The target is a bacterial TfoX N-terminal domain-containing protein.

Target sequence: MKTPASSNRPRPDPEFPAWVCEQLAELPALKSRPMFGAHGLYSGETFFGIVWQGTLYFRTSPATVADYDAADAGWFQPNPQQALKTYREVPTKVLDHRATLVAWARRALVS

Starting nanobody, numbered sequentially along the chain: DVQLQASGGGSVQAGGSLRLSCVASQNISRFPELGWYRQVPGSQRERVALIIIELTKYAGSVEGRFTISRDNAKNSIYLQMNNLKPEDSAVYYCRAERSRPYWGQGTQVTVSS

Predicted starting complex, target first:
């Protein structure tokens, strides 16, 4: 995926969690909560995503996991012994297109 | 609203074992934080063992002796406590959190030397 140099991609620094929330603001009652060095993402009471060390992960399901596999997306793996296969890295090309990112987030909410 | 019912406490000699149980009134599969906390009178509740998303974390004083687990089919969280020490005596509270925390009412563990 080639990203235009003038794109609105976030800086990887402490502003990334806020940038993610801005991109997803149309989700109902979107909020982020700090949790042990990460941020948990919620729409209302539904937990659907994690921001950890500058990377966004969405909860997956049997209905969505193939799209993550096709993008060769990584797993949320906070230490070498534990990979959380339910949460997968959101591909850069999805992050680069707000409408696509929102669509993937909506699928994470229903799984 | 989620209700949590903790049980399994009791009195045991040092070196013994107990298994705590916490049954939730609702499905806990989407709760990103589940755990057991304990409190000695006059102190704040302290974390004992947590499941964070699917990762387990333990207080250093209990690591290797305590094991947290969950059974989503039974909406339950467990704490297996082995090699108990008098310092483990406390009221143990389960906690489940999604958009807000929910607490059990506690179960007393008393370890005599």
């Amino acid at each position: 995926m080639k990203t235009p140099a003038s794109s609105n991609r976030p800086r990887p620094d402490p502003e990334f969690p806020a940038w993610v929330c801005e991109q997803l603001a149309e989700l109902p009652a979107l909020k982020s909560r700090p949790m042990f060095g990460a941020h948990g993402l919620y729409s209302g009471e539904t937990f659907f995503g994690i921001v950890w060390q500058g990377t966004l992960y969405f909860r997956t399901s049997p209905a969505t996991v193939a799209d993550y596999d096709a993008a060769d997306a990584g797993w949320f793996q906070p230490n070498p012994q534990q990979a959380l296969k339910t949460y997968r890295e959101v591909p850069t090309k999805v992050l680069d297109h707000r409408a696509t990112l929102v669509a993937w987030a909506r699928r994470a909410l229903v799984s | 609203d989620v209700q949590l019912q903790a049980s399994g406490g009791g009195s045991v000699q040092a070196g013994g074992s107990l298994r705590l149980s916490c049954v939730a009134s609702q499905n806990i599969s989407r709760f990103p934080e589940l755990g057991w906390y304990r409190q000695v009178p006059g102190s704040q509740r302290e974390r004992v063992a947590l499941i964070i998303i699917e990762l387990t974390k333990y207080a250093g004083s209990v690591e290797g002796r305590f094991t947290i687990s969950r059974d989503n089919a039974k909406n339950s969280i467990y704490l297996q406590m082995n090699n108990l020490k008098p310092e483990d005596s406390a009221v143990y509270y389960c906690r489940a959190e999604r958009s807000r925390p929910y607490w059990g009412q506690g179960t007393q563990v008393t370890v005599s030397s």

All structures and outcomes here are model predictions, and experiments might show different effects on binding.

What happens when the nanobody receives Glu33Arg, Leu50Tyr and Lys57Gln? The variant ranks worse than the starting design. Leu50, in CDR2, lay against target Phe36, which Glu33 and Lys57 only grazed. The model cannot place the variant reliably, so any fault in the charge reversal or the bulkier tyrosine remains conjecture.

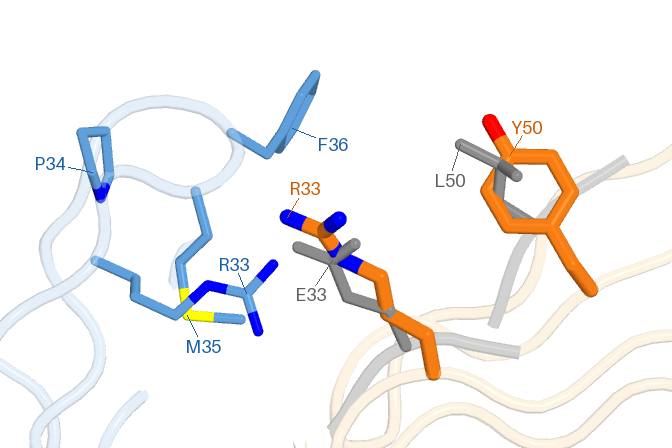
Glu33Arg and Leu50Tyr near target Met35 and Phe36, with old side chains gray, new ones orange and target residues blue. Here and below, any dashes link polar atoms that lie close in one sampled model; the description keeps to bonds found in a majority of the models.

How do Ser29Phe, Pro32Leu and Ile52Glu fare? They underperform the start in silico. The binder's Ser29 hardly reached target Arg59, but Pro32 in CDR1 rested on target Tyr42 and Phe47, and Ile52 on target Phe36. No dependable binding mode emerges. A carboxylate beside an aromatic ring is one plausible cost.

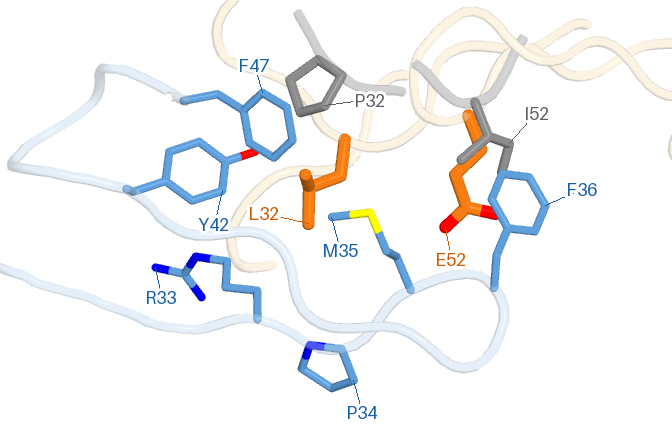
Pro32Leu and Ile52Glu with target Phe36, Tyr42 and Phe47.

What about Leu55Phe with Arg98His? This pair ranks below the start. The binder's Leu55 touched target Pro78 and Gln82, while Arg98 in CDR3 formed a salt bridge with target Glu45 and a backbone hydrogen bond to target Tyr42. Histidine, shorter and mostly neutral, would probably lose that salt bridge, but the new contacts are uncertain.

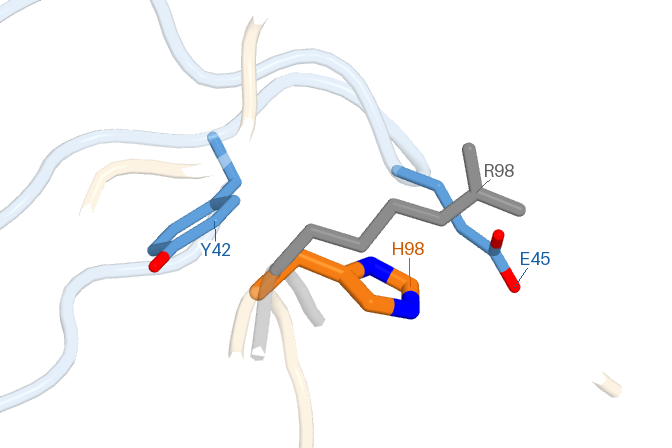
Arg98His beside target Tyr42 and Glu45.

What do Glu33Gln and Ile52Phe do? The variant outperforms the start by a wide margin in silico and becomes the running best. Where Ile52 met only Phe36, Phe52 reaches target Met35, Phe36, Phe47, Ile50 and Leu84, and Gln33 settles against target Met35. The binder's Leu55 adds target Phe36 and Ala83, and its Thr56 backbone hydrogen-bonds to target Gln82. Binder Arg30 loses a hydrogen bond to the target's Phe47 backbone, but also leaves the like-charged target Arg59. A ring filling a hydrophobic hollow is an appealing explanation, although removing the charge at 33 may contribute too.

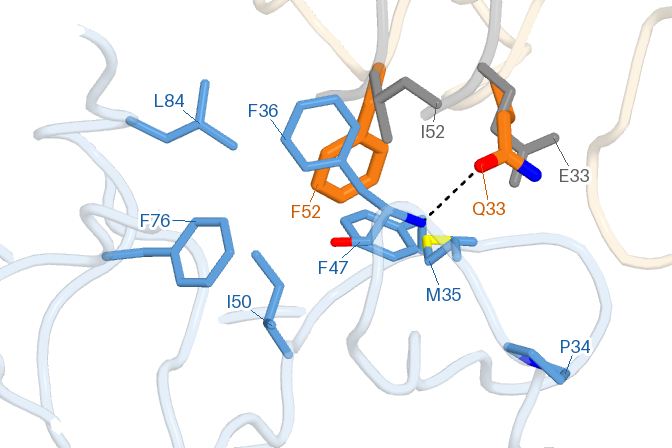
Ile52Phe and Glu33Gln among target Met35, Phe36, Phe47, Ile50 and Leu84.

Where do Glu54Tyr, Thr56Ile and Arg98Lys leave the design? It ranks far worse than the running best. The binder's Glu54 leaned on target Leu84, Thr56 bonded to target Gln82, and Arg98 engaged target Tyr42 and Glu45. Lysine keeps the charge, and the bond from 56 used the backbone, so those contacts offer no clear explanation, and the variant's own placement is unreliable.

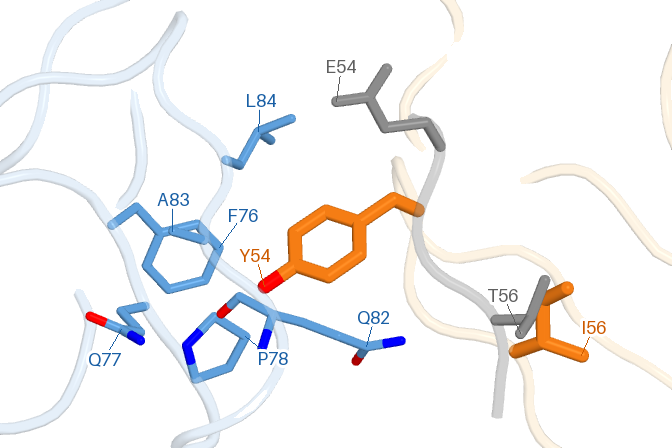
Glu54Tyr and Thr56Ile near target Gln82 and Leu84.

How does the combination of Gln33Lys, Ile53Thr and Thr56Tyr compare? It underperforms heavily in silico. Binder residues 33 and 56 contacted target Met35 and Gln82 respectively, and Ile53 sat against target Phe47 and Leu84. The model finds no convincing complex. Threonine may be too polar for that greasy surface, or lysine unwelcome beside methionine.

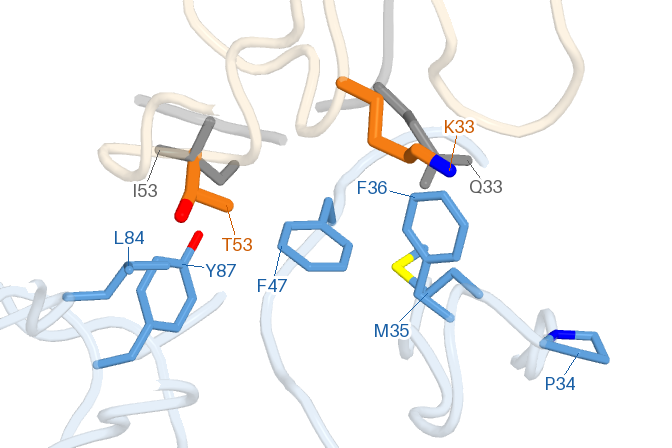
Ile53Thr and Gln33Lys with target Met35, Phe47 and Leu84.

What follows from Pro32Leu, Ile53Gly and Glu97Gln? The ranking is much worse, and the docking is uncertain. Glycine removes the side chain that met target Phe47 and Leu84, glutamine cannot keep the binder's salt bridge from Glu97 to target Arg33, and leucine replaces the proline on target Tyr42 and Phe47. Any of these could matter.

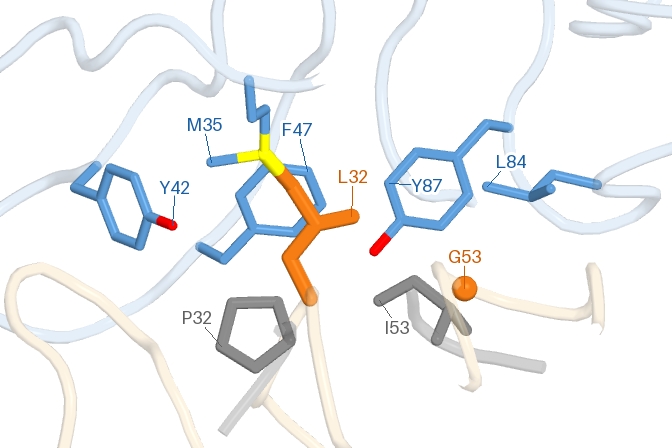
Pro32Leu and Ile53Gly near target Tyr42, Phe47 and Leu84.

What if the mutations are Pro32Thr, Glu54Thr and Leu55Ala? The variant ranks far below the running best and has no trustworthy placement. The binder's Leu55 spanned target Phe36, Pro78, Gln82, Ala83 and Leu84, a surface alanine is probably too small to cover. The contacts of binder Pro32 with the target's aromatic rings and of Glu54 with target Leu84 are disturbed at the same time.

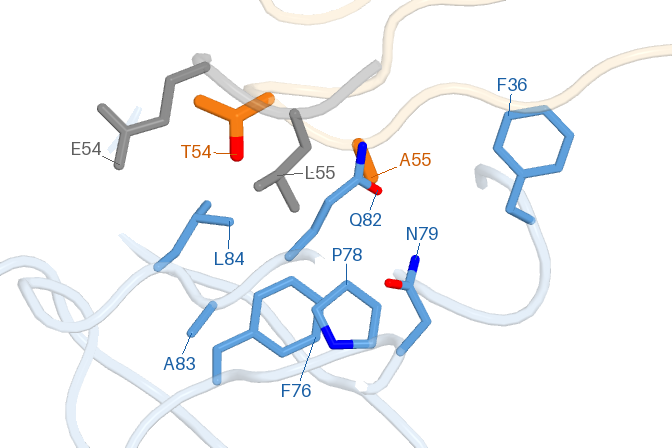
Leu55Ala and Glu54Thr with target Phe36, Pro78, Gln82 and Leu84.

And Pro32Ile, Leu55Ala and Glu97Asp together? In silico they underperform by a long way, leaving the binding mode unresolved. Aspartate keeps the charge that paired with target Arg33 but has less reach. Like the previous variant, this one replaces binder Pro32 and shortens Leu55, so either shared change could be responsible.

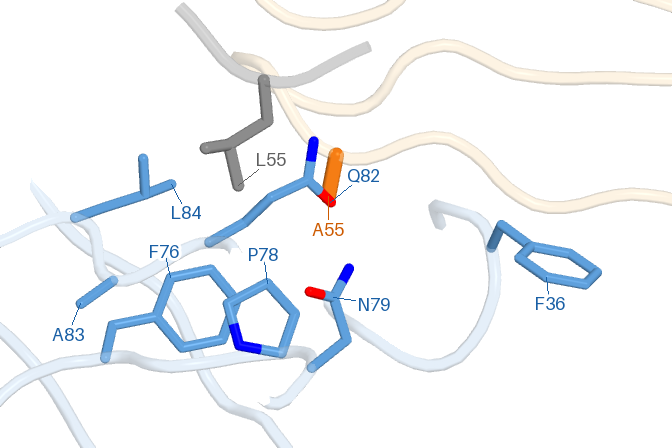
Leu55Ala facing target Phe36, Pro78, Gln82, Ala83 and Leu84.

What is the effect of Leu50His, Ser99Gly and Pro101Thr? The design ranks far worse. The binder's His50 still touches target Phe36, and Thr101 hydrogen-bonds to target Arg33, which proline only brushed. Gly99, however, gives up serine's hydrogen bond to target Glu45 and its close contact with target Tyr42. Binder Phe52 and Leu55 both lose target Phe36. This looser hydrophobic fit may outweigh gains elsewhere, such as binder Ile53 reaching target Tyr87.

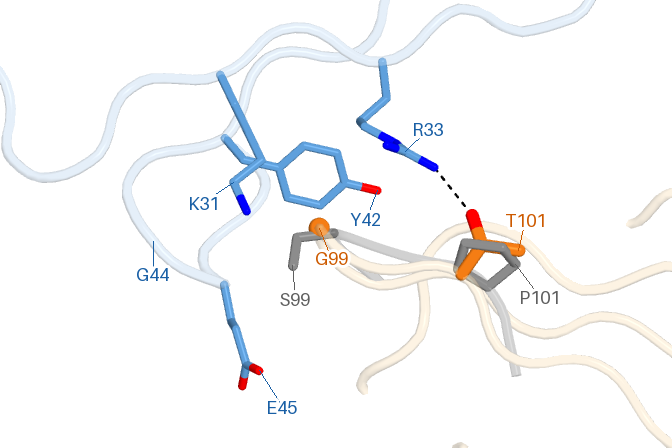
Ser99Gly and Pro101Thr near target Arg33, Tyr42 and Glu45.

How does CDR3 respond to Arg98Gly, Ser99Arg and Arg100Ser? The variant ranks better and takes over as the running best. Gly98 keeps the backbone bond to target Tyr42 while releasing target Glu45. Arg99, longer than serine, lies along target Ala29, Lys31 and Glu45 and hydrogen-bonds to the backbones of target Ala29 and Gly44, despite the like charge of Lys31. Position 100 has no lasting contact before or after. Binder Arg30 gains a salt bridge to target Glu45, and Phe52 and Leu55 reach target Phe76. The arginine seems better placed at 99, though no variant tests that alone.

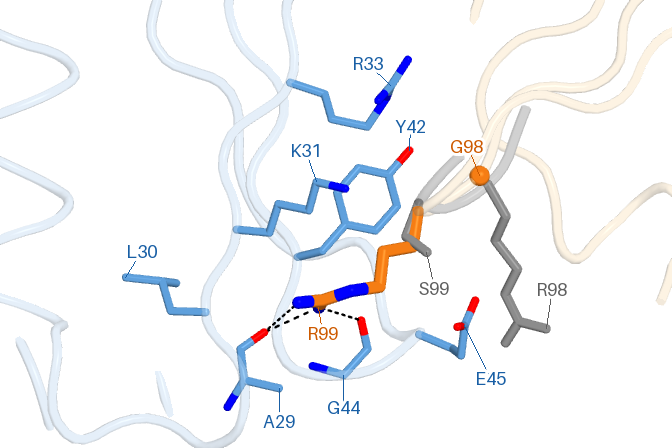
Ser99Arg and Arg98Gly with target Ala29, Lys31, Tyr42, Gly44 and Glu45.

What comes of Leu50Ile, Glu54Asp and Pro101Ser? These outperform the running best in silico and are carried forward. The binder's Ile50 keeps target Phe36, the shorter Asp54 largely withdraws from target Leu84, and Ser101, like proline, just skims target Arg33. The binder's Gly98 backbone gains a hydrogen bond to that arginine, while Glu97 loses contact with it and Phe52 loses target Phe76. These small shifts do not clearly explain the gain.

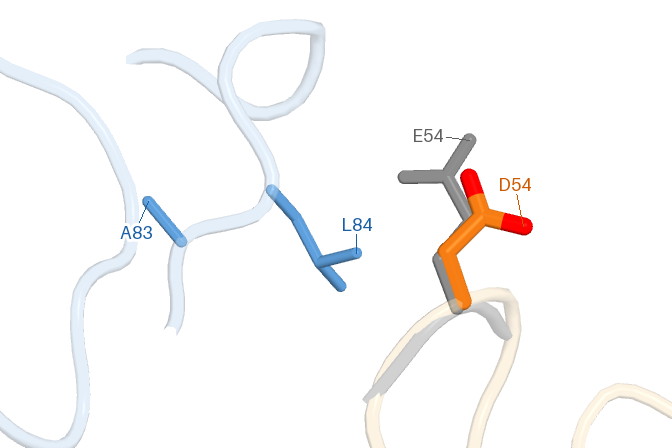
Glu54Asp beside target Ala83 and Leu84.

How do Phe52Asp, Gly98Leu and Arg99Trp perform? They rank much worse, with no reliable complex predicted. Aspartate brings a charge to the target's hydrophobic hollow, and tryptophan is unlikely to reproduce arginine's bonds to the backbones of target Ala29 and Gly44. Leucine may also disturb the binder backbone at 98, which bonded to target Arg33 and Tyr42.

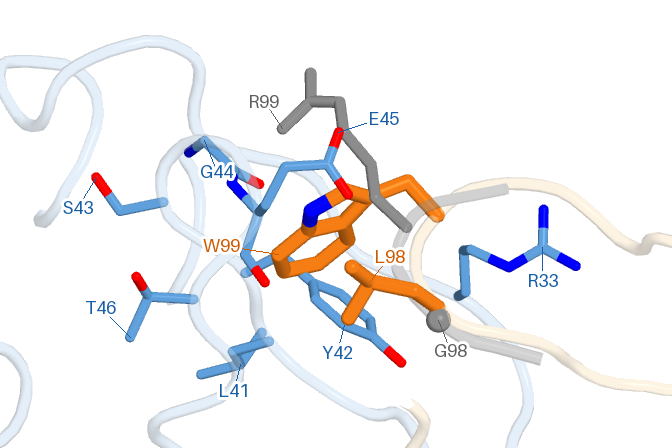
Arg99Trp and Gly98Leu, laid onto the earlier design's pose, near target Arg33, Tyr42, Gly44 and Glu45.

What happens with Phe52Pro and Ile53Val? The pair underperforms markedly in silico, and its placement is doubtful. Both mutations shrink binder side chains that together covered target Met35, Phe36, Phe47, Ile50, Leu84 and Tyr87. Less buried surface is a likely cause, and proline may also reshape CDR2.

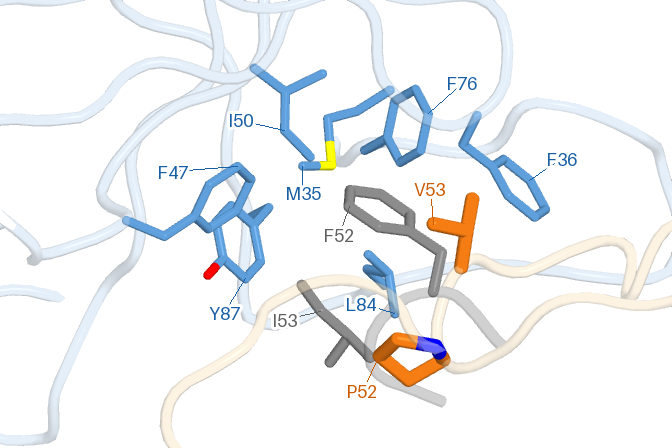
Phe52Pro and Ile53Val, laid onto the earlier design's pose, with target Met35, Phe36, Phe47, Leu84 and Tyr87.

Where does Pro32Leu with Gly98Arg rank? It falls far below the running best. The binder's Leu32 keeps target Tyr42 and Phe47 but loses proline's contact with target Met35, and binder Ile53 comes off target Phe47. Arg98 retains the backbone bond to target Tyr42, while the one to target Arg33 passes to Arg99. Earlier running bests carried Arg98, which casts some suspicion on the proline replacement, though adjacent arginines could also be costly.

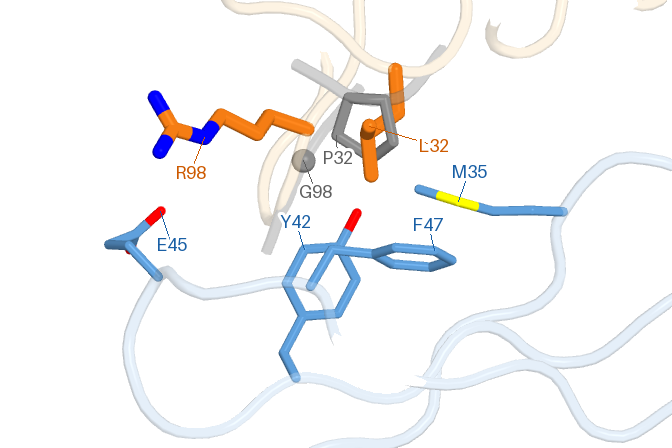
Gly98Arg and Pro32Leu near target Met35, Tyr42, Glu45 and Phe47.

What about Phe52Tyr and Gly98Val? This variant ranks far worse and cannot be docked with confidence. Tyrosine keeps the ring but may bury a hydroxyl among the target's nonpolar side chains. Branched valine could instead strain the binder backbone that bonded to target Arg33 and Tyr42.

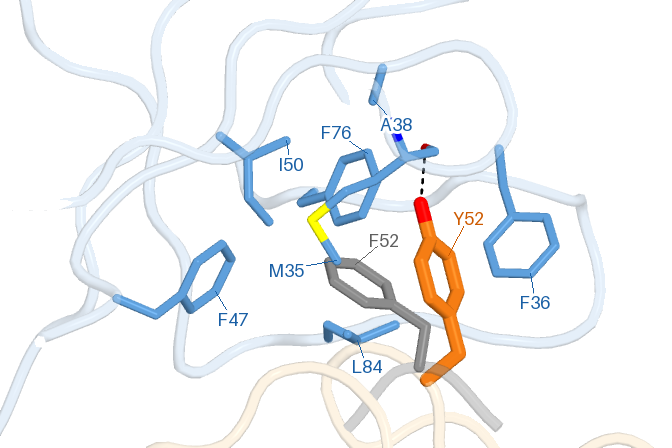
Phe52Tyr among target Met35, Phe36, Phe47, Ile50 and Leu84.

How do Phe52Leu, Thr56Trp and Arg99Thr turn out? In silico they underperform by a large margin. Of phenylalanine's target partners, Leu52 keeps only Met35, and binder Pro32 loses that methionine. Trp56 preserves the backbone bond to target Gln82 and now lies against it. Thr99 still touches target Lys31 and Tyr42 and gains a backbone bond to target Arg33, but loses the bonds to target Ala29 and Gly44. The shorter reach at 52 and 99 probably outweighs the additions.

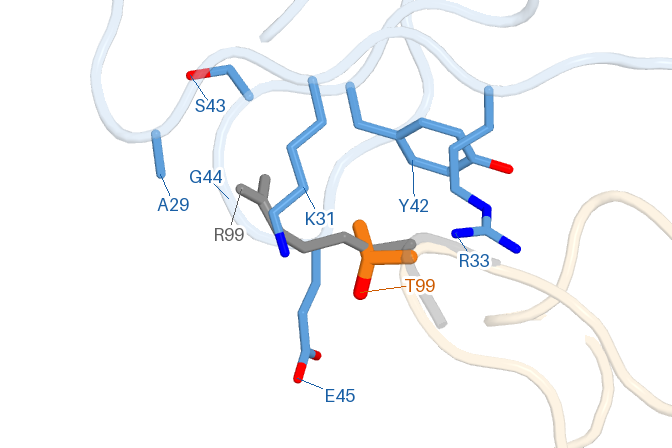
Arg99Thr with target Ala29, Lys31, Arg33, Tyr42 and Gly44.

The overall best carries Glu33Gln, Leu50Ile, Ile52Phe, Glu54Asp, Arg98Gly, Ser99Arg, Arg100Ser and Pro101Ser. It ranks far better than the start, and its interface is confidently predicted.

Final sequence: DVQLQASGGGSVQAGGSLRLSCVASQNISRFPQLGWYRQVPGSQRERVAIIFIDLTKYAGSVEGRFTISRDNAKNSIYLQMNNLKPEDSAVYYCRAEGRSSYWGQGTQVTVSS

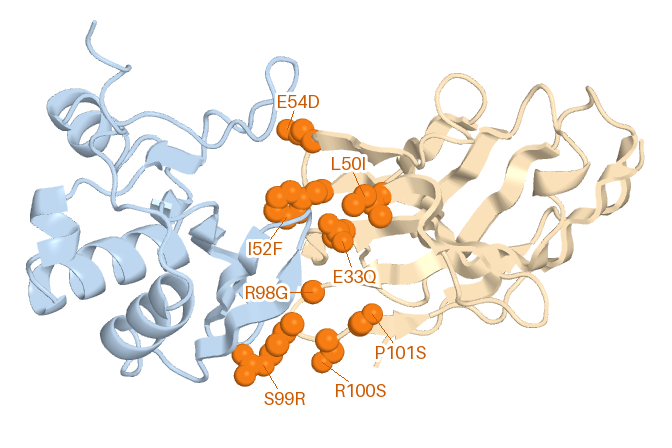
The whole final complex, with the target pale blue, the binder pale orange and side chains that differ from the start as orange spheres.

The predictions favor a binder whose CDR2 covers the target's hydrophobic surface. Phenylalanine at binder position 52 fills the hollow of target Met35, Phe36, Phe47, Ile50 and Leu84. Binder Ile53 extends that cover to target Tyr87, Leu55 spreads over target Phe36, Phe76, Pro78 and Gln82 to Leu84, and an aliphatic residue at 50 rests on target Phe36. In CDR1, the favored residues are a compact proline at 32, against target Met35, Tyr42 and Phe47, and a neutral glutamine at 33, which bonds to the target's Phe36 backbone.

At the polar edge, the predictions favor glycine at binder position 98, with its backbone bonded to target Arg33 and Tyr42, followed by an arginine long enough to reach the backbones of target Ala29 and Gly44. They weigh against replacing Pro32, putting smaller or more polar side chains at 52, 53 or 55, and placing a positive charge at 33. Because every variant combines mutations, these preferences describe favored combinations more firmly than the worth of any single residue.